# Antibody Fv variants against an HTH arsR-type domain-containing protein

The binder covers a surface made of two helices, neighbouring strands and their connecting loops, where glutamates lie alongside small nonpolar residues. This surface belongs to a bacterial HTH arsR-type domain-containing protein.

Target sequence: MPEKNPFDHNDIDDVIHGRLRLGIMAYLSSVSPAIFGELRDKVGATDGNLSTHLRKLEEAGYVELEKRFVGRRPQTRIHLTEPGRKAWMGWLDRMQALMRAAE

Starting Fv: VH: QVQLVQSGAEVKKPGSSVKVSCKASGGTFIYFAFSWVRQAPGQGLEYLGWIDIEKGTTKYNEKFKGRVTITADKSTSTAYMELSSLRSEDTAVYYCARARLSKSGIPTHFDYWGQGTMVTVSS VL: DVVMTQSPLSLPVTLGQPASISCRSSQSLLDSDGDTLLYWFQQRPGQSPRRLIWKGSYLSSGVPDRFSGSGSGTDFTLKISRVEAEDVGVYYCMQAIQGPPTFGQGTKLEIK

Folding the sequences together gives this model.
Amino acid sequence: MPEKNPFDHNDIDDVIHGRLRLGIMAYLSSVSPAIFGELRDKVGATDGNLSTHLRKLEEAGYVELEKRFVGRRPQTRIHLTEPGRKAWMGWLDRMQALMRAAE
Amino acid sequence: QVQLVQSGAEVKKPGSSVKVSCKASGGTFIYFAFSWVRQAPGQGLEYLGWIDIEKGTTKYNEKFKGRVTITADKSTSTAYMELSSLRSEDTAVYYCARARLSKSGIPTHFDYWGQGTMVTVSS
Amino acid sequence: DVVMTQSPLSLPVTLGQPASISCRSSQSLLDSDGDTLLYWFQQRPGQSPRRLIWKGSYLSSGVPDRFSGSGSGTDFTLKISRVEAEDVGVYYCMQAIQGPPTFGQGTKLEIK
């Protein structure tokens, strides 16, 4: 038997397991930093919806927002942090453990 | 939201020890480092040391080596700092701060700070 | 240890006017990835420090855009384009290129 109960939903990272936040973390695990518009289009979000969920990820310490200018245009880049990378890998490991326990 | 809540103020006699707690909520405790910084009255900020929660490794400012011990309890998401052989010049507000480790193992960012714990050392 | 030197140590400013705080390090804060490991903190009276700027120039979430950070190598500047009453407090720079992290002496910003 696994040391932890793989079916305990309380072990799932609640910050990552949101509908949109899952997509954000999955994309950033491969593409970091990402430009705000690029991330928005990839995950199918509005500007406001993406901003709200990025703030939640930022509060958890999983992403950081770099605000800069390209010429005179503002640009926001989203960086996956090392804690965010670890949290993402932990989420994947948890999902794999759940699947194996169900076999 | 992330919150760091520290234990209450303490009055201590010289030569004794103090242990300050820092309870973290609203984030994933084990993926961060926790640093301790103090501020004597009217003075600036002075770094004490840090702990990597996941690995349990600690590093201390050499100025405090031998007097400071930093520990953590993963089950309660709480970091601790103990300062021994207290002197009157150890009177300060003690802060915990959440940090990220650089590739070189140096605490960076310090994105959340506790409210501070006043420690007064007097005879 | 890396020495961080701030100037001025006391900064009286008229409301609505700009303010500028200098921070100098005893060695380069540029890491091998091209990041500047310099951070700015604000401490309002009676409060804990709050991070304003990370990696020399990136504004922390929730910090008004009248704050900006600039500089490279060993010379860094925090600017406030228009000082407001809530900006009163002490400002610290911090390096994270070498352990232990070290802070400047602080700059006390006051309204004239």

All structures and binding effects described here are computed predictions, not measurements. Numbering is sequential along each chain and follows no antibody scheme. Each round makes one mutation in the running best, which at first is the starting Fv.

## CDR-H1 and the edge of CDR-L2

Round 1 tests heavy-chain Y31D, which is expected to weaken the complex greatly. In CDR-H1, the tyrosine lies against target P83, K86 and A87 on one helix. The aspartate variant has no reliable modelled pose, plausibly because a short, charged side chain cannot cover that patch as a ring does.

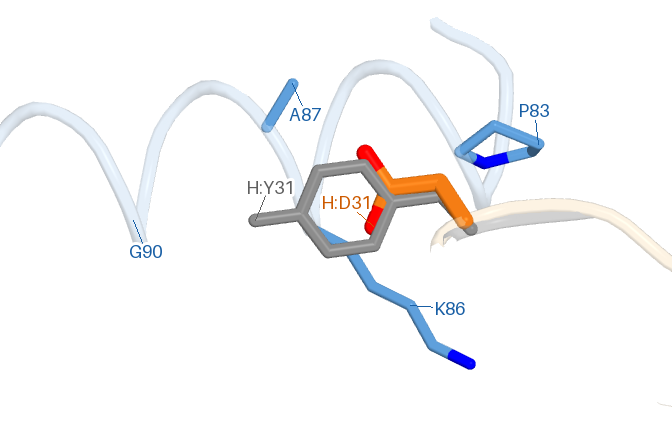
Heavy-chain Y31D laid onto the earlier design's pose, with the old side chain gray, the new one orange, and target P83, K86, A87 and G90 blue. Here and below, any dashes link polar atoms that lie close in one sampled model; the text counts only contacts that most of the models share.

In round 2, the complex bearing light-chain L59M is likely no different from that of the running best. Leucine and methionine at this CDR-L2 position both only graze target L65, so there seems little to gain or lose. The leucine stays.

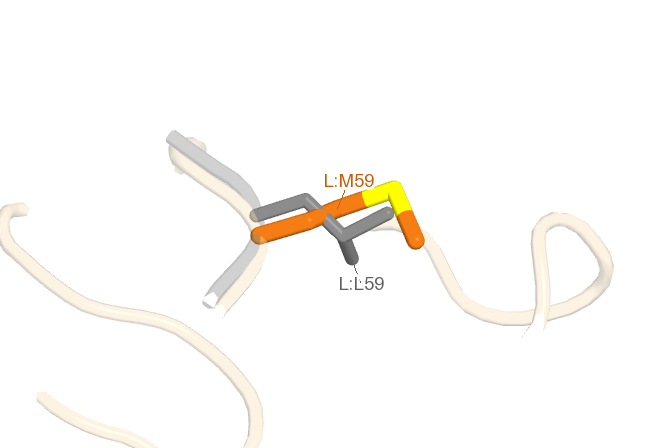
Light-chain L59M, with no target residue near enough to be drawn.

The heavy-chain T28I variant of round 3 should bind far less tightly than the running best. This CDR-H1 threonine hydrogen-bonds to target D13 and Y62 and rests against the latter. Isoleucine is bulkier and has no hydroxyl, which may be why the variant cannot be placed on the target with confidence.

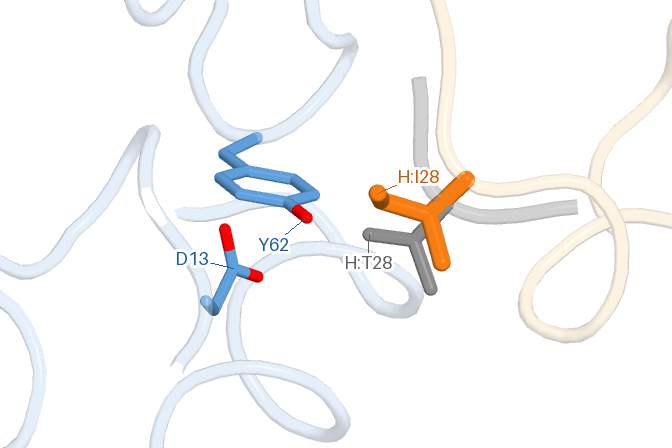
Heavy-chain T28I beside target D13 and Y62.

## CDR-H3 and neighbouring CDR-H1

In round 4, heavy-chain R100K appears to compromise predicted binding severely. The CDR-H3 arginine forms a salt bridge with target E64 and lies against target T81 and P83. Lysine keeps the charge yet gives no dependable pose, suggesting that a positive charge alone does not satisfy this site.

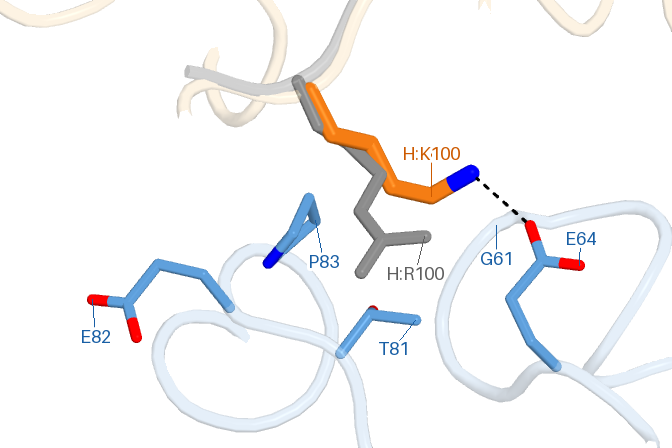
Heavy-chain R100K among target G61, E64, T81, E82 and P83.

In round 5, there is reason to expect that heavy-chain Y112F makes binding neither stronger nor weaker. The CDR-H3 tyrosine hydrogen-bonds to the backbone of target E59, whereas phenylalanine only brushes that residue. The bond therefore seems dispensable, though the running best keeps its tyrosine.

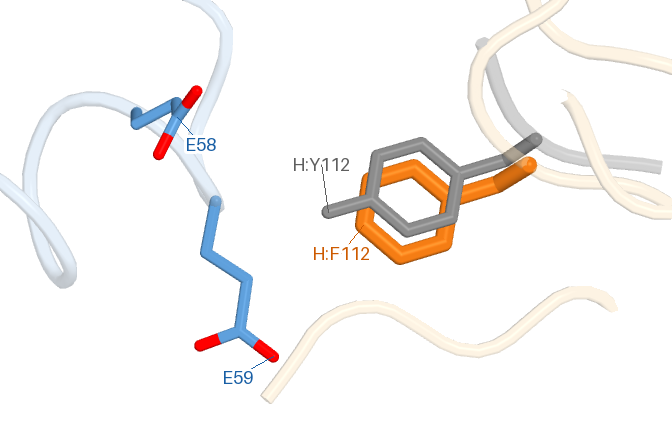
Heavy-chain Y112F beside target E58 and E59.

Round 6 tests heavy-chain Y31A, which is expected to weaken the complex greatly. Alanine removes the ring that covers target P83, K86 and A87, and no trustworthy pose emerges. Since alanine adds no charge, losing the large side chain seems damaging in itself.

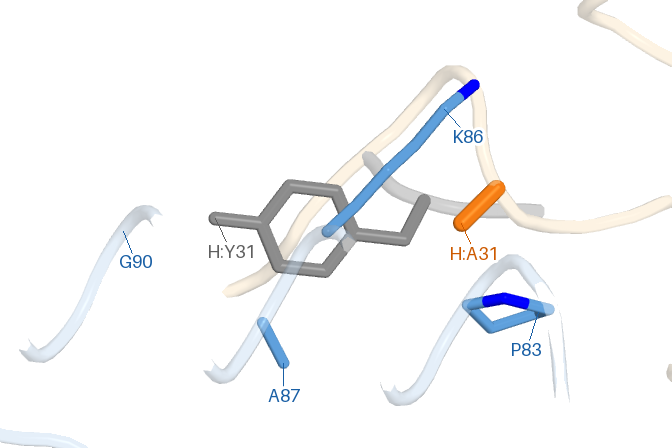
Heavy-chain Y31A with target P83, K86, A87 and G90.

In round 7, the modelled complex bearing heavy-chain R98H is likely far looser than that of the running best. The arginine, at the base of CDR-H3, hydrogen-bonds to the backbone of target A60. Histidine is shorter and mostly neutral, so reach or charge may matter, but the variant's placement is too uncertain to tell.

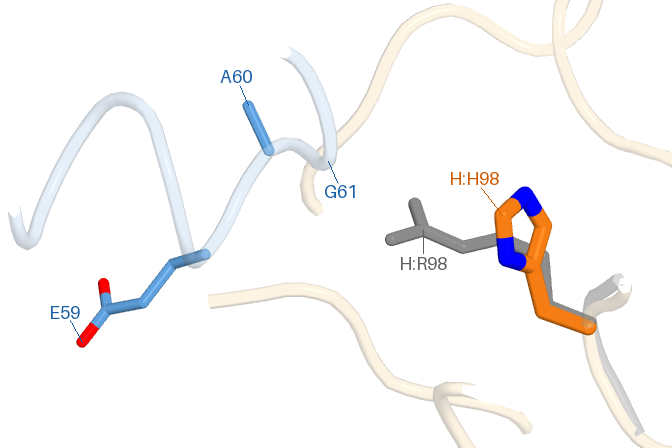
Heavy-chain R98H laid onto the earlier design's pose, with target E59, A60 and G61.

The heavy-chain R100Q variant of round 8 should bind more tightly than the running best, and on that prediction it is carried forward. Glutamine replaces the salt bridge to target E64 with a hydrogen bond and still lies against target T81 and P83. A neutral amide apparently fits here better than either long, positive side chain.

Neighbouring contacts shift too. Light-chain W54 gains contact with target H79, while heavy-chain T28 settles against target A60 and bonds to its backbone instead of to target Y62. Heavy-chain R98 loses its bond to target A60, so that bond alone probably does not explain round 7.

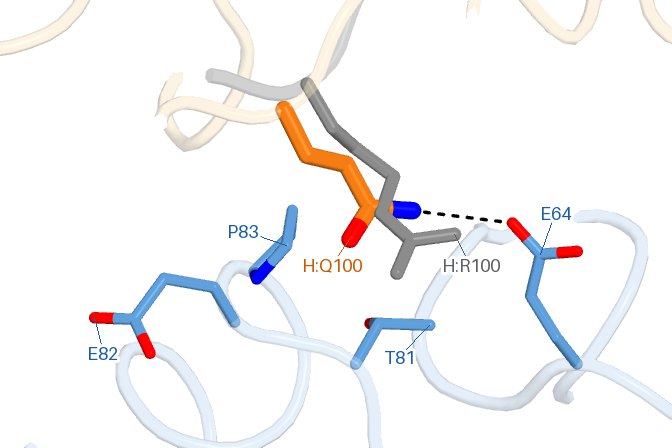
Heavy-chain R100Q among target E64, T81, E82 and P83.

## CDR-H1 across the target's loop and helix

In round 9, heavy-chain T28I, now made alongside heavy-chain Q100, appears to compromise predicted binding. Threonine bonds to the backbone of target A60 and fits against target A60 and Y62, while isoleucine only skims target D13 and Y62. Heavy-chain Y31 gains contact with target Y62, but heavy-chain V2 parts from target E59 and light-chain D65 from target F69. The bulkier residue may be shifting how the whole Fv sits.

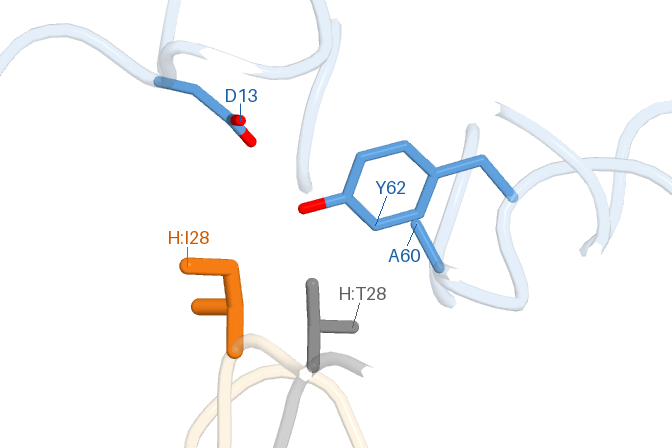
Heavy-chain T28I with target D13, A60 and Y62.

In round 10, there is reason to expect that heavy-chain Y31N makes binding weaker. Asparagine forms a hydrogen bond to target Y62 but gives up the contact with target P83, K86 and A87. Heavy-chain T28 also loses its hold on target A60 and Y62. One new polar contact seems too little to repay these losses.

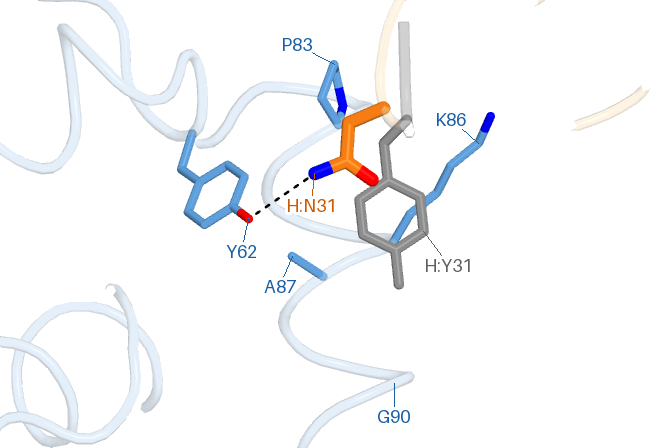
Heavy-chain Y31N with target Y62, P83, K86, A87 and G90.

Round 11 repeats heavy-chain Y31D on the current running best, and it is expected to weaken the complex greatly. The ring's contact with the target helix again gives way to an uncertain pose. Aspartate fares worse than the similarly sized asparagine, which suggests an added cost for negative charge, even with target K86 nearby.

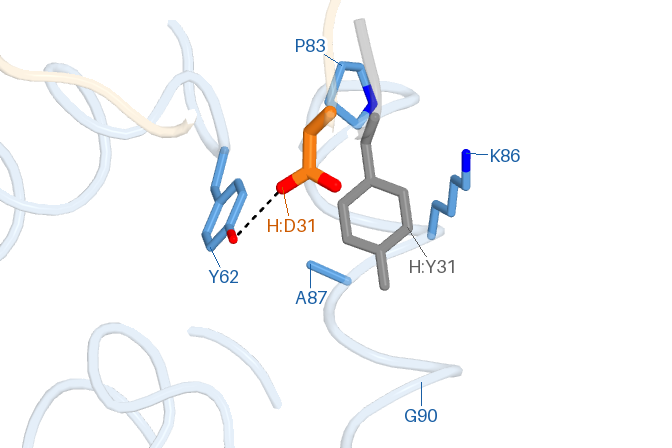
Heavy-chain Y31D with target Y62, P83, K86, A87 and G90.

In round 12, the modelled complex bearing heavy-chain Y31E is likely far looser than that of the running best. Glutamate reaches farther than aspartate but also yields no reliable pose. A carboxylate is costly to strip of water and probably suits the largely nonpolar patch under the tyrosine poorly.

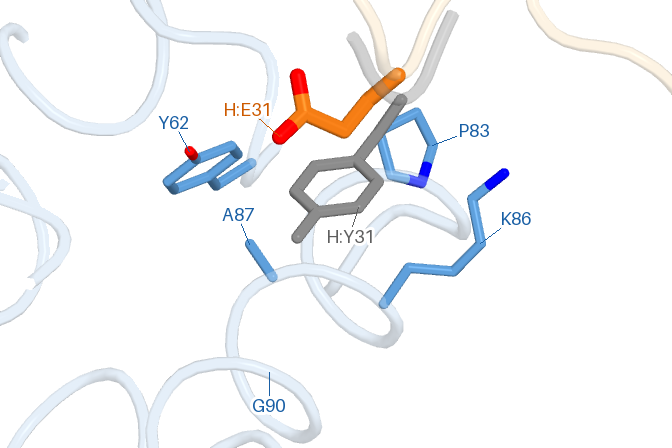
Heavy-chain Y31E with target Y62, P83, K86, A87 and G90.

## CDR-L2 and CDR-H1 on either side of the interface

The light-chain S61F variant of round 13 is predicted to bind about as well as the running best, and serine stays. In CDR-L2, phenylalanine trades a hydrogen bond to target E58 for packing against the same residue. Heavy-chain T28 also leaves target A60 and bonds to target Y62, with no evident net cost.

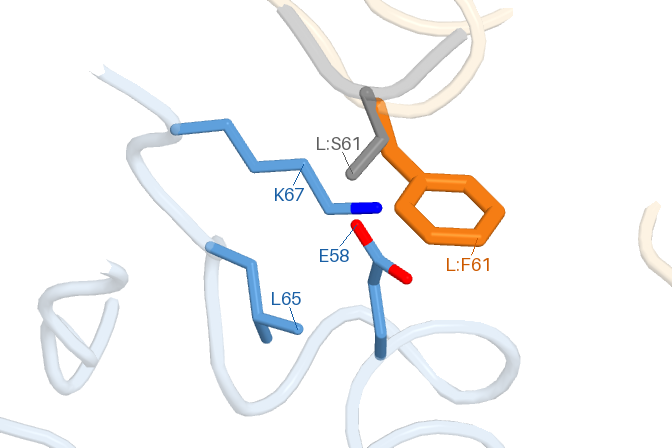
Light-chain S61F beside target E58, L65 and K67.

In round 14, heavy-chain Y31F appears to compromise predicted binding. Phenylalanine still covers target P83, K86 and A87, and heavy-chain T28 swaps its contacts with target A60 for a bond to target Y62. That same swap accompanies a neutral result in round 13, so the contacts do not explain the loss. The tyrosine hydroxyl seems to matter despite having no identified partner.

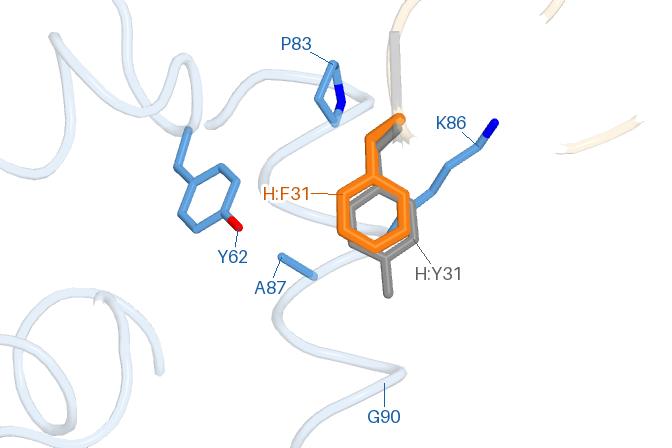
Heavy-chain Y31F with target Y62, P83, K86, A87 and G90.

In round 15, there is reason to expect that heavy-chain F32H makes binding stronger, and the variant becomes the running best. This CDR-H1 histidine sits against target G61 and P83, just as phenylalanine does. Elsewhere, heavy-chain R98 gains a hydrogen bond to the backbone of target E59, and heavy-chain H109 gains packing against target E64. The smaller, more polar ring may let CDR-H3 settle more closely.

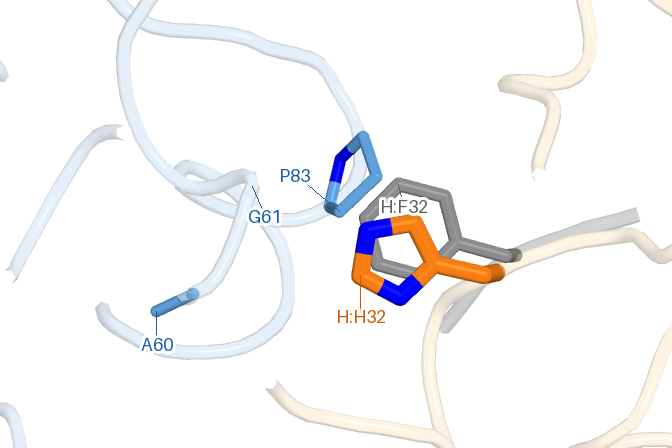
Heavy-chain F32H with target A60, G61 and P83.

Round 16 tests heavy-chain T28V, which is expected to weaken the complex. Valine has nearly the shape of threonine and stays against target A60 and Y62, but it cannot make the hydrogen bond to the A60 backbone. With no other contact changing, the missing hydroxyl is the likely cause.

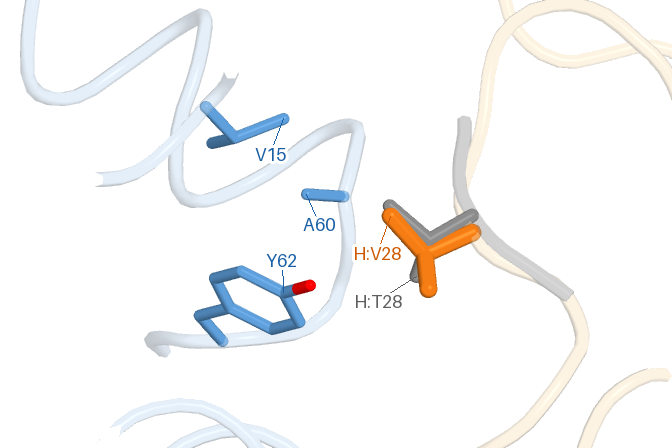
Heavy-chain T28V with target V15, A60 and Y62.

In round 17, the modelled complex bearing light-chain Y58Q is likely looser than that of the running best. The CDR-L2 tyrosine spans E66 and H79 on the target's strands, while glutamine reaches only E66. Also lost are the salt bridge from heavy-chain E54 to target K86, the hydrogen bond from heavy-chain Q100 to target E64, and the contact of light-chain D65 with target F69. The broad ring may help hold both chains in position.

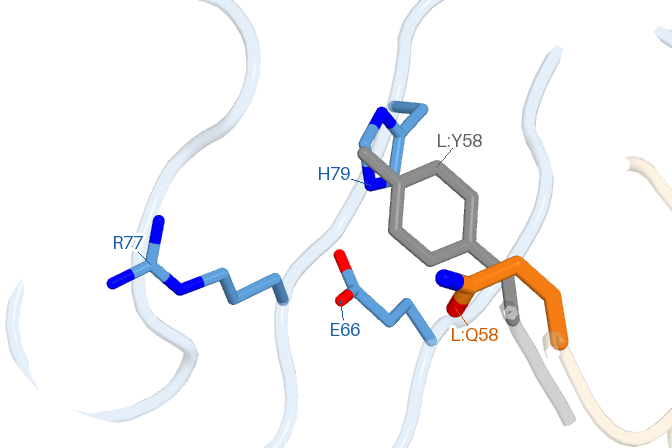
Light-chain Y58Q with target E66, R77 and H79.

## The whole interface

The best design overall carries heavy-chain F32H/R100Q and is predicted to bind far better than the starting Fv, with a confidently modelled interface.

Final Fv: VH: QVQLVQSGAEVKKPGSSVKVSCKASGGTFIYHAFSWVRQAPGQGLEYLGWIDIEKGTTKYNEKFKGRVTITADKSTSTAYMELSSLRSEDTAVYYCARAQLSKSGIPTHFDYWGQGTMVTVSS VL: DVVMTQSPLSLPVTLGQPASISCRSSQSLLDSDGDTLLYWFQQRPGQSPRRLIWKGSYLSSGVPDRFSGSGSGTDFTLKISRVEAEDVGVYYCMQAIQGPPTFGQGTKLEIK

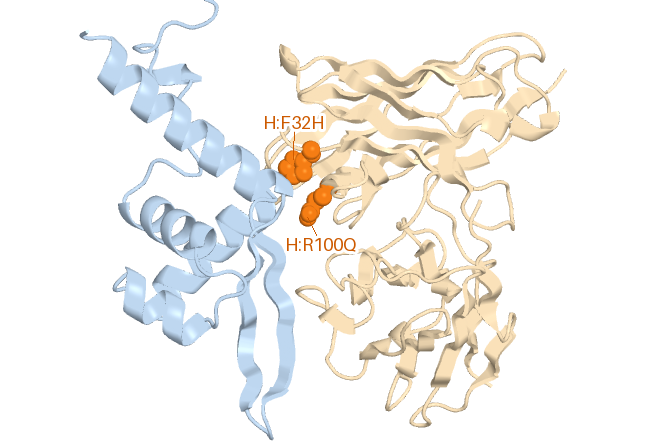
The whole final complex, with the target pale blue, the binder pale orange and the side chains of heavy-chain F32H/R100Q as orange spheres.

The predictions favor a binder anchored by CDR-H1 and CDR-H3. In CDR-H1, they favor a small hydroxyl-bearing threonine at heavy-chain 28 near target A60 and Y62, a tyrosine at heavy-chain 31 over target P83, K86 and A87, and histidine over phenylalanine at heavy-chain 32. In CDR-H3, they favor a long arginine at heavy-chain 98 reaching the target backbone, and a neutral glutamine at heavy-chain 100 bonding to target E64. Light-chain Y58 adds a broad aromatic contact across the target's strands. Light-chain 59, light-chain 61 and heavy-chain 112 each tolerate the one substitution tried.

The predictions disfavor nonpolar replacements at heavy-chain 28 and every tested replacement at heavy-chain 31, above all alanine and the acidic residues. They also disfavor histidine at heavy-chain 98, lysine at heavy-chain 100 and glutamine at light-chain 58. Although this surface is rich in glutamate, side-chain fit and well-placed hydrogen bonds appear to be a better guide than opposite charge alone.